# Substitutions in a nanobody against DegU

The target is the transcriptional regulatory protein DegU from Alphaproteobacteria.

Target sequence: MPDISVAFADDHPVFLTGVCQLFSALEGFTVVASGKTAQDIVKIARSVKPDIIVIDLNMPGVIIEAIAKVATEHSHTKMVAFTASSNKDTAISALEAGVLGYVLKGSTLEELADAVRQVHMGDTYLSPSVSANVVAGLRQQARYRTMERVRFSKREEDVLRLLLRGSTNREIADGLSLQEKTVKHYMSVLIQKLDVRNRVEVVLAAQELASSGALTGTSKMN

Starting nanobody, numbered sequentially along the chain: DVQLVESGGGLVQPGGSLRLSCAASGFTSSINAMGWFRQAPGKEREFIGAIIWSNGKTWYAYSEKGRFTISRDNSKNTLYLQMNSLRPEDTAVYYCAADVGREYENYEFPYWGQGTLVTVSS

Predicted complex (target, then binder):
């Protein structure tokens, strides 16, 4: 399996050097660039086209604009936020702009590495406390009431059930005897049916449906 | 003097293969990485892929994985690009580039060759 090419952007030099060195020592990763500003993430995506850029949100420049530019103009490069901020508005803004992972700097190196692997395979990753803050924000948008009326196929429910258990796309594929490509297709269908923007919001909407009883009991039908 | 000299360009039919070479000389510091770029007429320069000189690890632009292979001969300071299944849209000037210095995790390519033309047409 080829290595995941990774770049890091953070304006704290000692931290940046340390995380690059630690990731260079991990199997499965090749560190190919580093940067210190919001503009650097756009430059990196354009010039050396890494698979993943790990981004601190507290850098000079307009970080949300830079994230959006990478997401729209260099879509093969995925972004993971690695930041001290657990603030819900910051997390929602970053996710809306196009990051697919949100990892708190209090996390272990292994959690960050796992998040990078998951995002590379097409999954979304959020640190648990960030997930809770995002749920609170979605409730204020009053979107959960319409989701209670959604009907799911048998396969869609199977995918949702495993997703609610915290399964990755690979784990879902293995558990249902599907290809990962097929699971990614179902994720896109679920995003559309739940009228949400990403995998994180699929999980949150499904959790609300399960707690209200709208999902339970119908999932066994073929 | 730092010099990068590309060779191996030329005319090739669609579906064909071509191997480019880049001989590097004149470095006073260790080579960190070398890479291949290309520029088609009227387009911006495009990254193809690169190799970390010390350990031979490679990475590629997403769209180029599978058709192009980068390798090196450390004893000759020579970088290679093997291109297979060539298409007319691969027609471009191909440039070798090198990074020299101490920041392995921040590969920038300040040294460039003059380029070698690859034309893919019937």
């Amino acid at each position: 399996m080829p290595d995941i090419s990774v770049a890091f952007a953070d304006d704290h030099p000692v931290f940046l050097t340390g995380v690059c060195q630690l990731f260079s020592a991990l199997e499965g990763f090749t560190v190919v660039a580093s940067g210190k500003t919001a503009q650097d993430i756009v430059k990196i995506a354009r010039s050396v086209k890494p698979d993943i850029i790990v981004i601190d949100l507290n850098m000079p420049g307009v970080i949300i604009e830079a994230i959006a530019k990478v997401a729209t103009e260099h879509s093969h490069t995925k972004m993971v936020a690695f930041t001290a901020s657990s603030n819900k508005d910051t997390a929602i803004s970053a996710l809306e702009a196009g990051v697919l992972g949100y990892v708190l700097k209090g996390s272990t190196l292994e959690e960050l590495a796992d998040a990078v692997r998951q995002v590379h395979m097409g999954d979304t990753y959020l640190s648990p406390s960030v997930s809770a803050n995002v749920v609170a924000g979605l409730r204020q948008q009053a979107r959960y009431r319409t989701m209670e009326r959604v009907r799911f196929s048998k396969r869609e429910e199977d995918v949702l059930r495993l997703l609610l258990r915290g399964s990755t796309n690979r784990e879902i594929a293995d558990g249902l005897s599907l290809q990962e490509k097929t699971v990614k297709h179902y994720m896109s269908v679920l995003i559309q049916k739940l009228d949400v923007r990403n995998r994180v919001e699929v999980v949150l909407a499904a959790q609300e449906l399960a707690s209200s009883g709208a999902l339970t009991g119908t999932s066994k039908m073929n | 003097d730092v010099q990068l000299v590309e060779s191996g360009g030329g005319l090739v039919q669609p579906g064909g293969s071509l191997r480019l070479s880049c001989a590097a000389s004149g470095f006073t510091s260790s080579i960190n990485a070398m890479g291949w770029f290309r520029q088609a007429p009227g387009k911006e320069r495009e990254f193809i892929g690169a190799i970390i000189w010390s350990n031979g690890k490679t990475w590629y632009a997403y769209s180029e994985k599978g058709r192009f292979t980068i390798s090196r001969d450390n004893s000759k300071n020579t970088l290679y690009l093997q291109m297979n299944s060539l298409r007319p849209e691969d027609t471009a000037v191909y440039y070798c580039a090198a990074d020299v210095g101490r920041e392995y995790e921040n590969y920038e390519f300040p040294y460039w060759g003059q380029g070698t033309l690859v034309t893919v047409s019937s």

Every structure here is predicted, and every binding outcome is computed from the modelled interface rather than measured.

## The aromatic residues at 59 and 107

Q: Does W59L, in the binder's CDR2, favour predicted binding or disfavour it?

A: It disfavours it, so the parent sequence (the best design so far) stays. W59 rests against target S5 and V32 and hydrogen-bonds to the backbone of target V48. Leucine is smaller and has no side-chain donor, which may explain why this design finds no reliable pose.

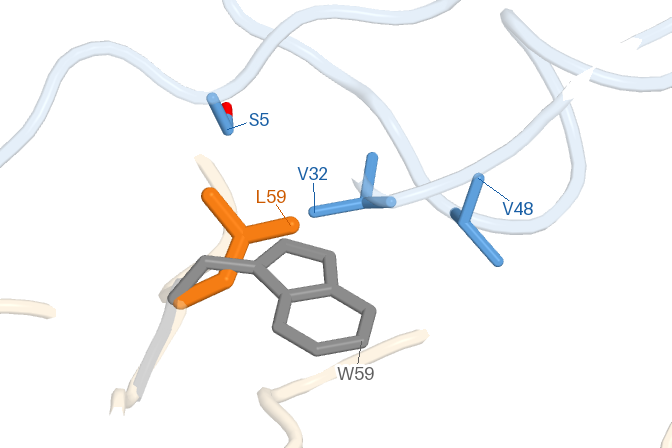
W59L overlaid on the parent pose, with the old side chain gray, the new one orange, and target S5, V32 and V48 blue. In every panel, a dashed line is a polar contact in that particular model; the text counts only contacts that most of the models share.

Q: The substitution W59F would impair predicted recognition of the target. True?

A: True, recognition is expected to suffer, and W59 stays. Phenylalanine keeps an aromatic ring, yet the binder's placement again becomes uncertain. The site probably needs tryptophan's broader surface, its ring NH, or both.

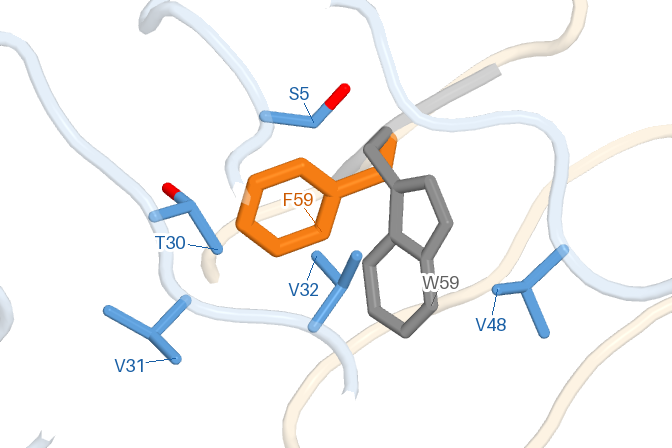
W59F overlaid on the parent pose, beside target S5, V32 and V48.

Q: Is it correct to say that the Y107F design, altered in CDR3, outperforms the parent sequence in predicted binding?

A: Correct; it is predicted to bind better, and Y107F is carried forward. Y107 lies against target V32, whereas F107 settles against target A33, D40 and I44 and makes a backbone hydrogen bond to target S47. Losing the hydroxyl plausibly lets the ring occupy a less hydrated site.

Elsewhere, the backbone of binder Y104 gains a hydrogen bond to target S34. In the framework, A61 loses contact with target K49, and K65 loses its salt bridge to target D51.

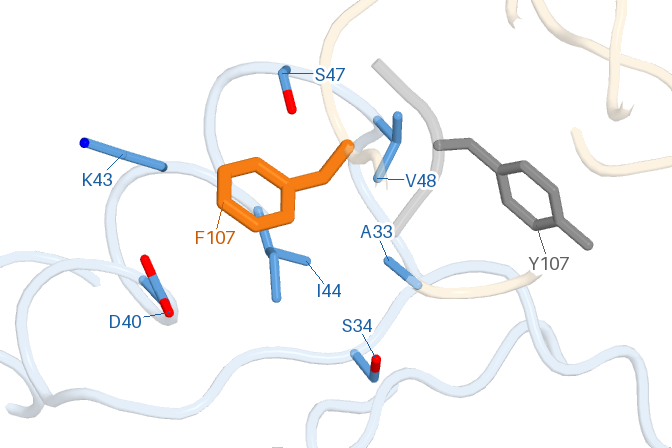
Y107F with the old binder overlaid on the new pose, near target A33, D40, I44 and S47.

Q: Does W59I, in CDR2 of this new parent sequence, favour modelled binding or disfavour it?

A: It strongly disfavours it and is dropped. No dependable pose emerges. Branched, aliphatic isoleucine offers neither a flat face for target S5 and V32 nor a donor for the V48 backbone, consistent with a specific need for tryptophan.

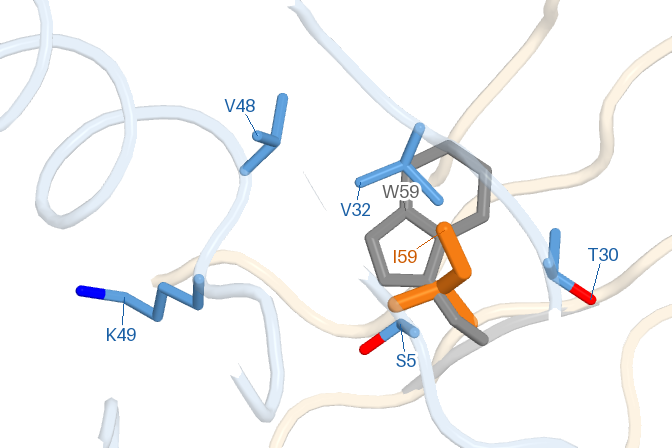
W59I overlaid on the parent pose, beside target S5, V32, V48 and K49.

## The margins of the interface

Q: E108Q, in CDR3, would impair predicted recognition. True?

A: Not true; predicted recognition stays about steady, and the parent sequence is retained. Neither glutamate nor glutamine touches the target consistently, so the charge seems to matter little. The backbone hydrogen bond from binder F107 to target S47 disappears at no evident cost.

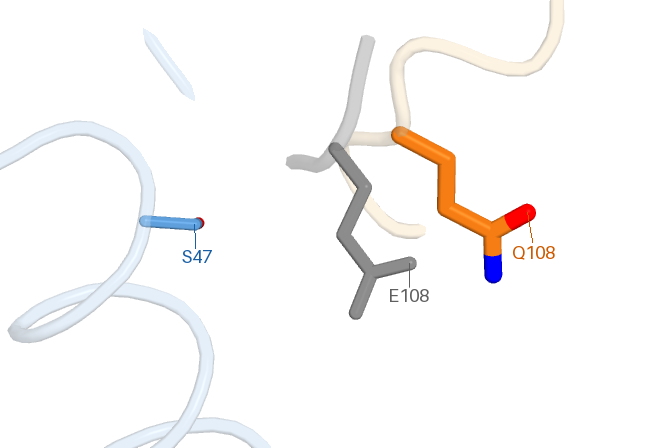
E108Q shown with target S47.

Q: Is it correct that the I52V design, altered in CDR2, outperforms the parent sequence in computed binding?

A: Incorrect; it underperforms badly, and I52 stays. I52 only grazes target T30 and V31, yet removing a methyl group leaves the pose unresolved. The contacts do not explain so large an effect, though I52 may help support the loop.

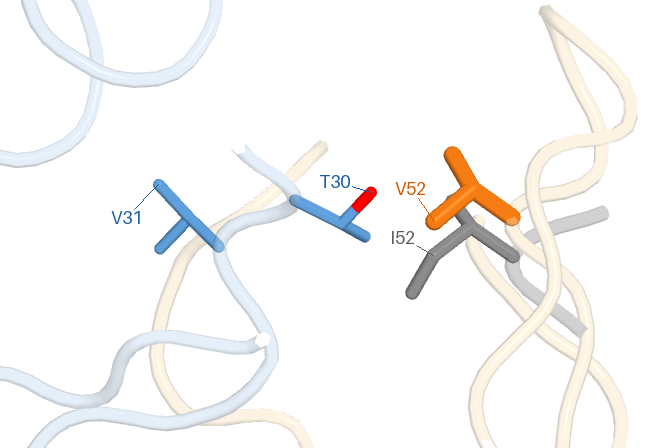
I52V beside target T30 and V31.

## Loop contacts around target residues 29 to 34

Q: Does Y104H, in CDR3, favour predicted binding or disfavour it?

A: It disfavours it heavily and is discarded. Y104 presses against target C20 and V31 while its backbone hydrogen-bonds with target S34. With histidine, the binder has no convincing placement, perhaps because a smaller, more polar ring suits this nonpolar patch poorly.

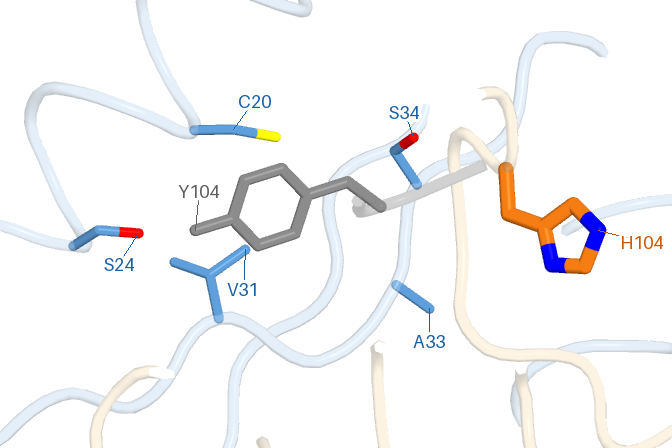
Y104H overlaid on the parent pose, near target C20, V31 and S34.

Q: Y104F, at the same position, would impair modelled recognition. True?

A: Not true; recognition is predicted to improve, and Y104F joins the parent sequence. F104 preserves the contacts with target C20, V31 and S34, and binder K65 regains its salt bridge with target D51. The unchanged local contacts offer no clear explanation, but a ring without a hydroxyl may be easier to bury.

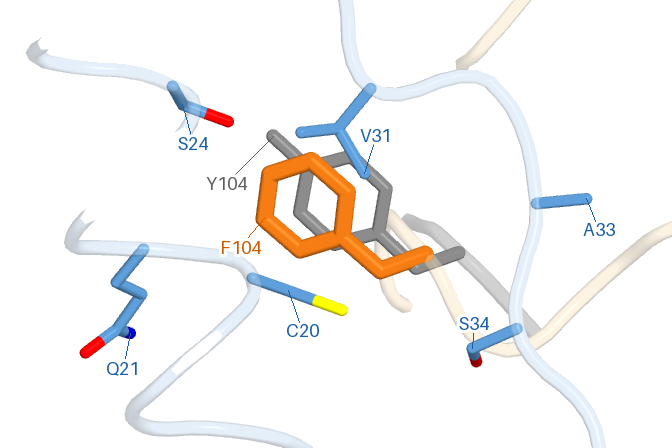
Y104F among target C20, Q21, S24, V31 and S34.

Q: Is it correct that the K57G design, altered in CDR2, outperforms the parent sequence in predicted binding?

A: Incorrect; it falls far behind, and K57 stays. Lysine forms a salt bridge with target D3, hydrogen-bonds to the backbone of target F29 and lies along target T30. Glycine removes the side chain and may loosen the loop, and either could account for the lack of a settled pose.

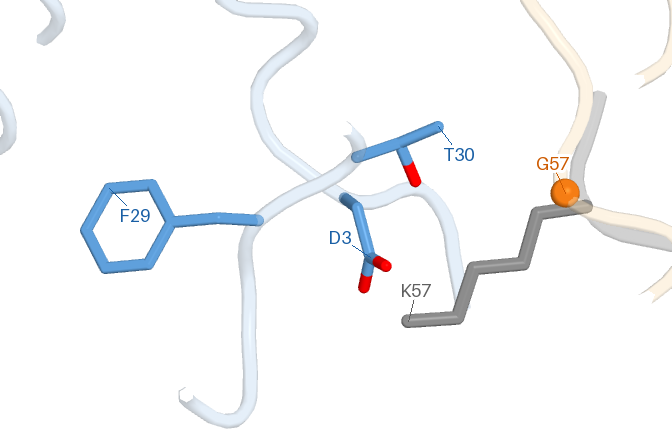
K57G overlaid on the parent pose, beside target D3, F29 and T30.

Q: Does E105N, in CDR3, favour computed binding or disfavour it?

A: It disfavours it, so E105 remains. Glutamate only brushes target S34, and asparagine likewise skims A33 and S34. However, binder W59 loses its packing against target V48, and binder F104 loses a backbone hydrogen bond to target S34. The cost therefore appears to be indirect.

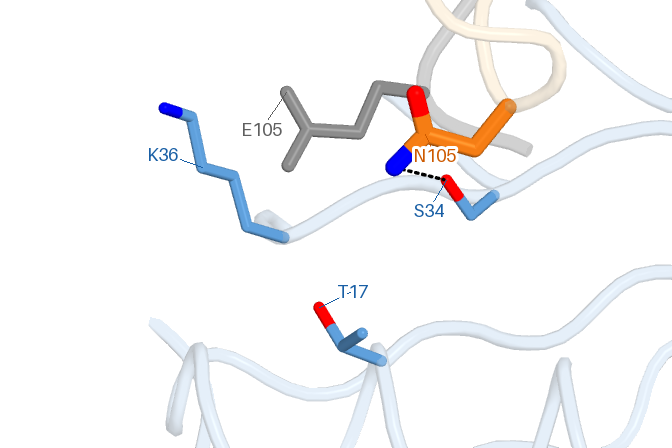
E105N near target T17, S34 and K36.

## The CDR3 rings

Q: F107Y, which restores the original tyrosine, would impair predicted recognition. True?

A: True, and the predicted loss is large, so F107 stays. In the parent sequence its ring lies against target D40, K43 and I44. Tyrosine returns to target V32, packing there and pairing backbone to backbone. Binder N106 picks up contact with target S34, but binder W59 stops packing against V48. This reversal supports the idea that the site by target I44 disfavours a hydroxyl.

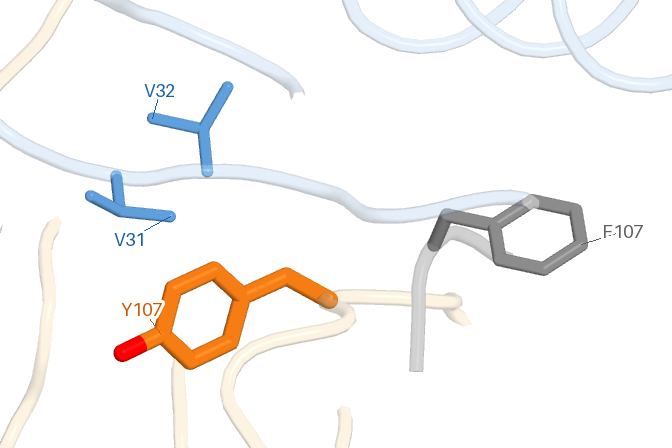
F107Y with the old binder overlaid on the new pose, near target V31 and V32.

Q: Is it correct that the F104L design outperforms the parent sequence in modelled binding?

A: Incorrect; it does far worse and is dropped. Leucine gives up the packing against target C20 and V31 and the hydrogen bonds with S34, making only glancing contact with V32, A33 and S34. Binder W59 also loses its packing against target V48, and a new salt bridge from binder E105 to target K36 does not compensate. Hydrophobicity alone seems insufficient without the ring's reach and shape.

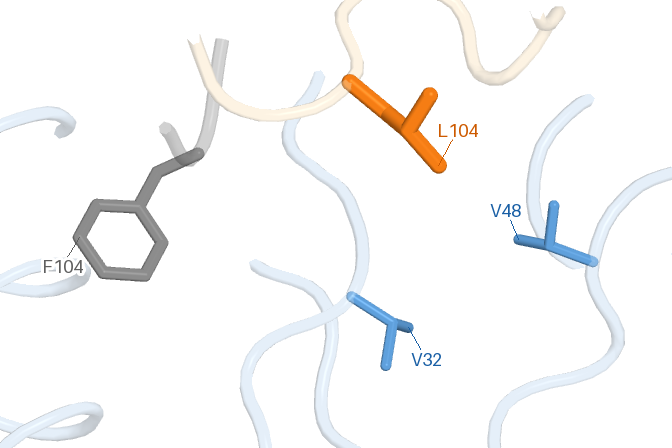
F104L with the old binder overlaid on the new pose, shown with target V32 and V48.

## Polar side chains across the loops

Q: Does A33R, in the binder's CDR1, favour predicted binding or disfavour it?

A: It favours it greatly, and A33R is carried forward. Alanine has no lasting contact with the target, whereas arginine hydrogen-bonds to the backbone of target V32. Binder F104 also gains contact with target Q21. Arginine's length probably brings a donor to a backbone carbonyl that is otherwise out of reach from here.

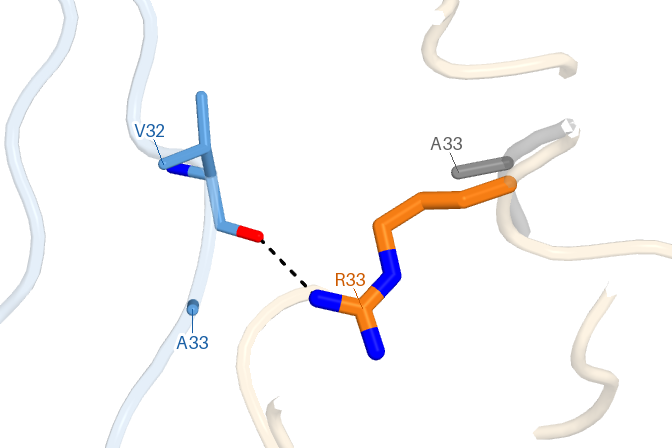
Binder A33R beside target V32 and A33.

Q: D99T, in CDR3, would impair computed recognition. True?

A: True, recognition is expected to weaken, and D99 stays. Neither residue engages the target steadily, so aspartate may act by shaping CDR3. With threonine, binder F104 loses contact with target Q21 and S24, and binder N106 loses its backbone pairing with target S34. Binder R33 gains a hydrogen bond to the target's V31 backbone and contact with V32, apparently too little to offset this.

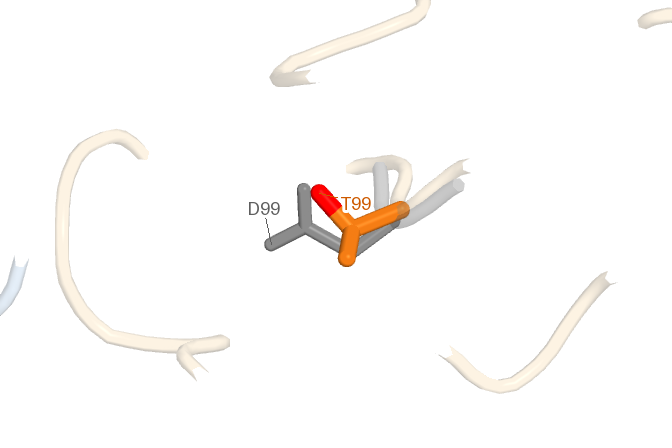
D99T, with no target residue close enough to be drawn.

Q: Is it correct that the K57Q design, altered in CDR2, outperforms the parent sequence in predicted binding?

A: Incorrect; it underperforms, and K57 stays. Glutamine keeps the contacts with target F29 and T30 and hydrogen-bonds to D3 and T30, but it cannot form the salt bridge. Binder F107 regains its backbone bond to target S47, while binder F104 loses target S24 and binder N106 loses its pairing with S34. Taken with K57G, this suggests that a long polar side chain holds the pose and a positive charge adds to it.

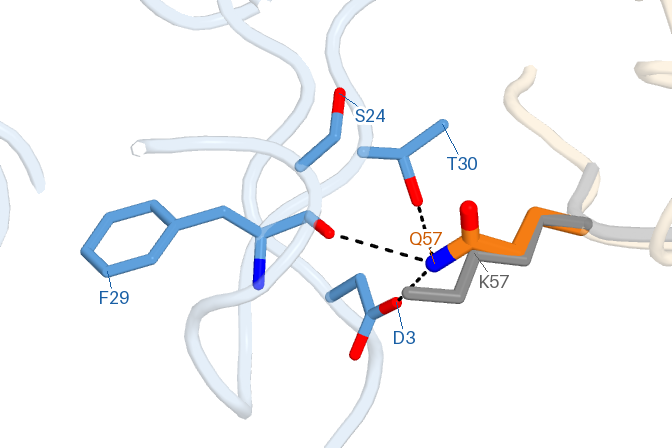
K57Q near target D3, S24, F29 and T30.

## The interface as a whole

The best design combines A33R, Y104F and Y107F. It has a confidently modelled interface and is predicted to bind far better than the starting nanobody.

Final sequence: DVQLVESGGGLVQPGGSLRLSCAASGFTSSINRMGWFRQAPGKEREFIGAIIWSNGKTWYAYSEKGRFTISRDNSKNTLYLQMNSLRPEDTAVYYCAADVGREFENFEFPYWGQGTLVTVSS

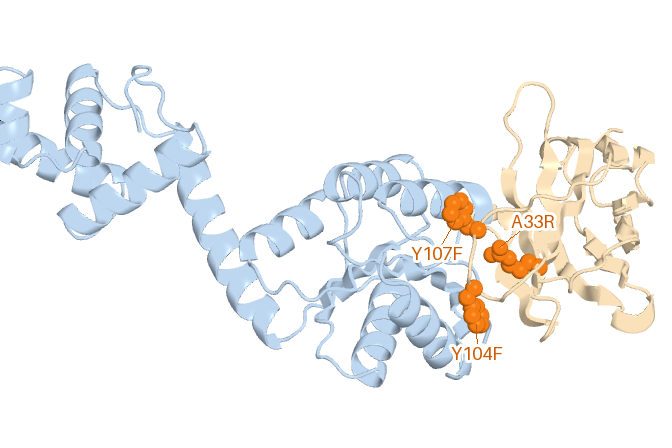
The final complex, with the target pale blue, the binder pale orange and the side chains that differ from the start as orange spheres.

The predictions favour phenylalanine at binder position 104, against target C20, Q21, S24 and V31, and at 107, against target D40, K43 and I44. At binder position 59 they favour tryptophan, which combines broad packing with a hydrogen bond to the target backbone. They also favour long, positive side chains: R33 to reach the backbone of target V32, and K57 to pair with target D3. Framework residues F47, A61, Y62 and K65 add contacts, though no substitution tests them.

The predictions argue against smaller residues at binder position 59, tyrosine at 104 or 107, histidine or leucine at 104, and loss of the charge at 57. They also favour keeping binder I52, D99 and E105, where the substitutions tried are costly despite little or no direct contact with the target.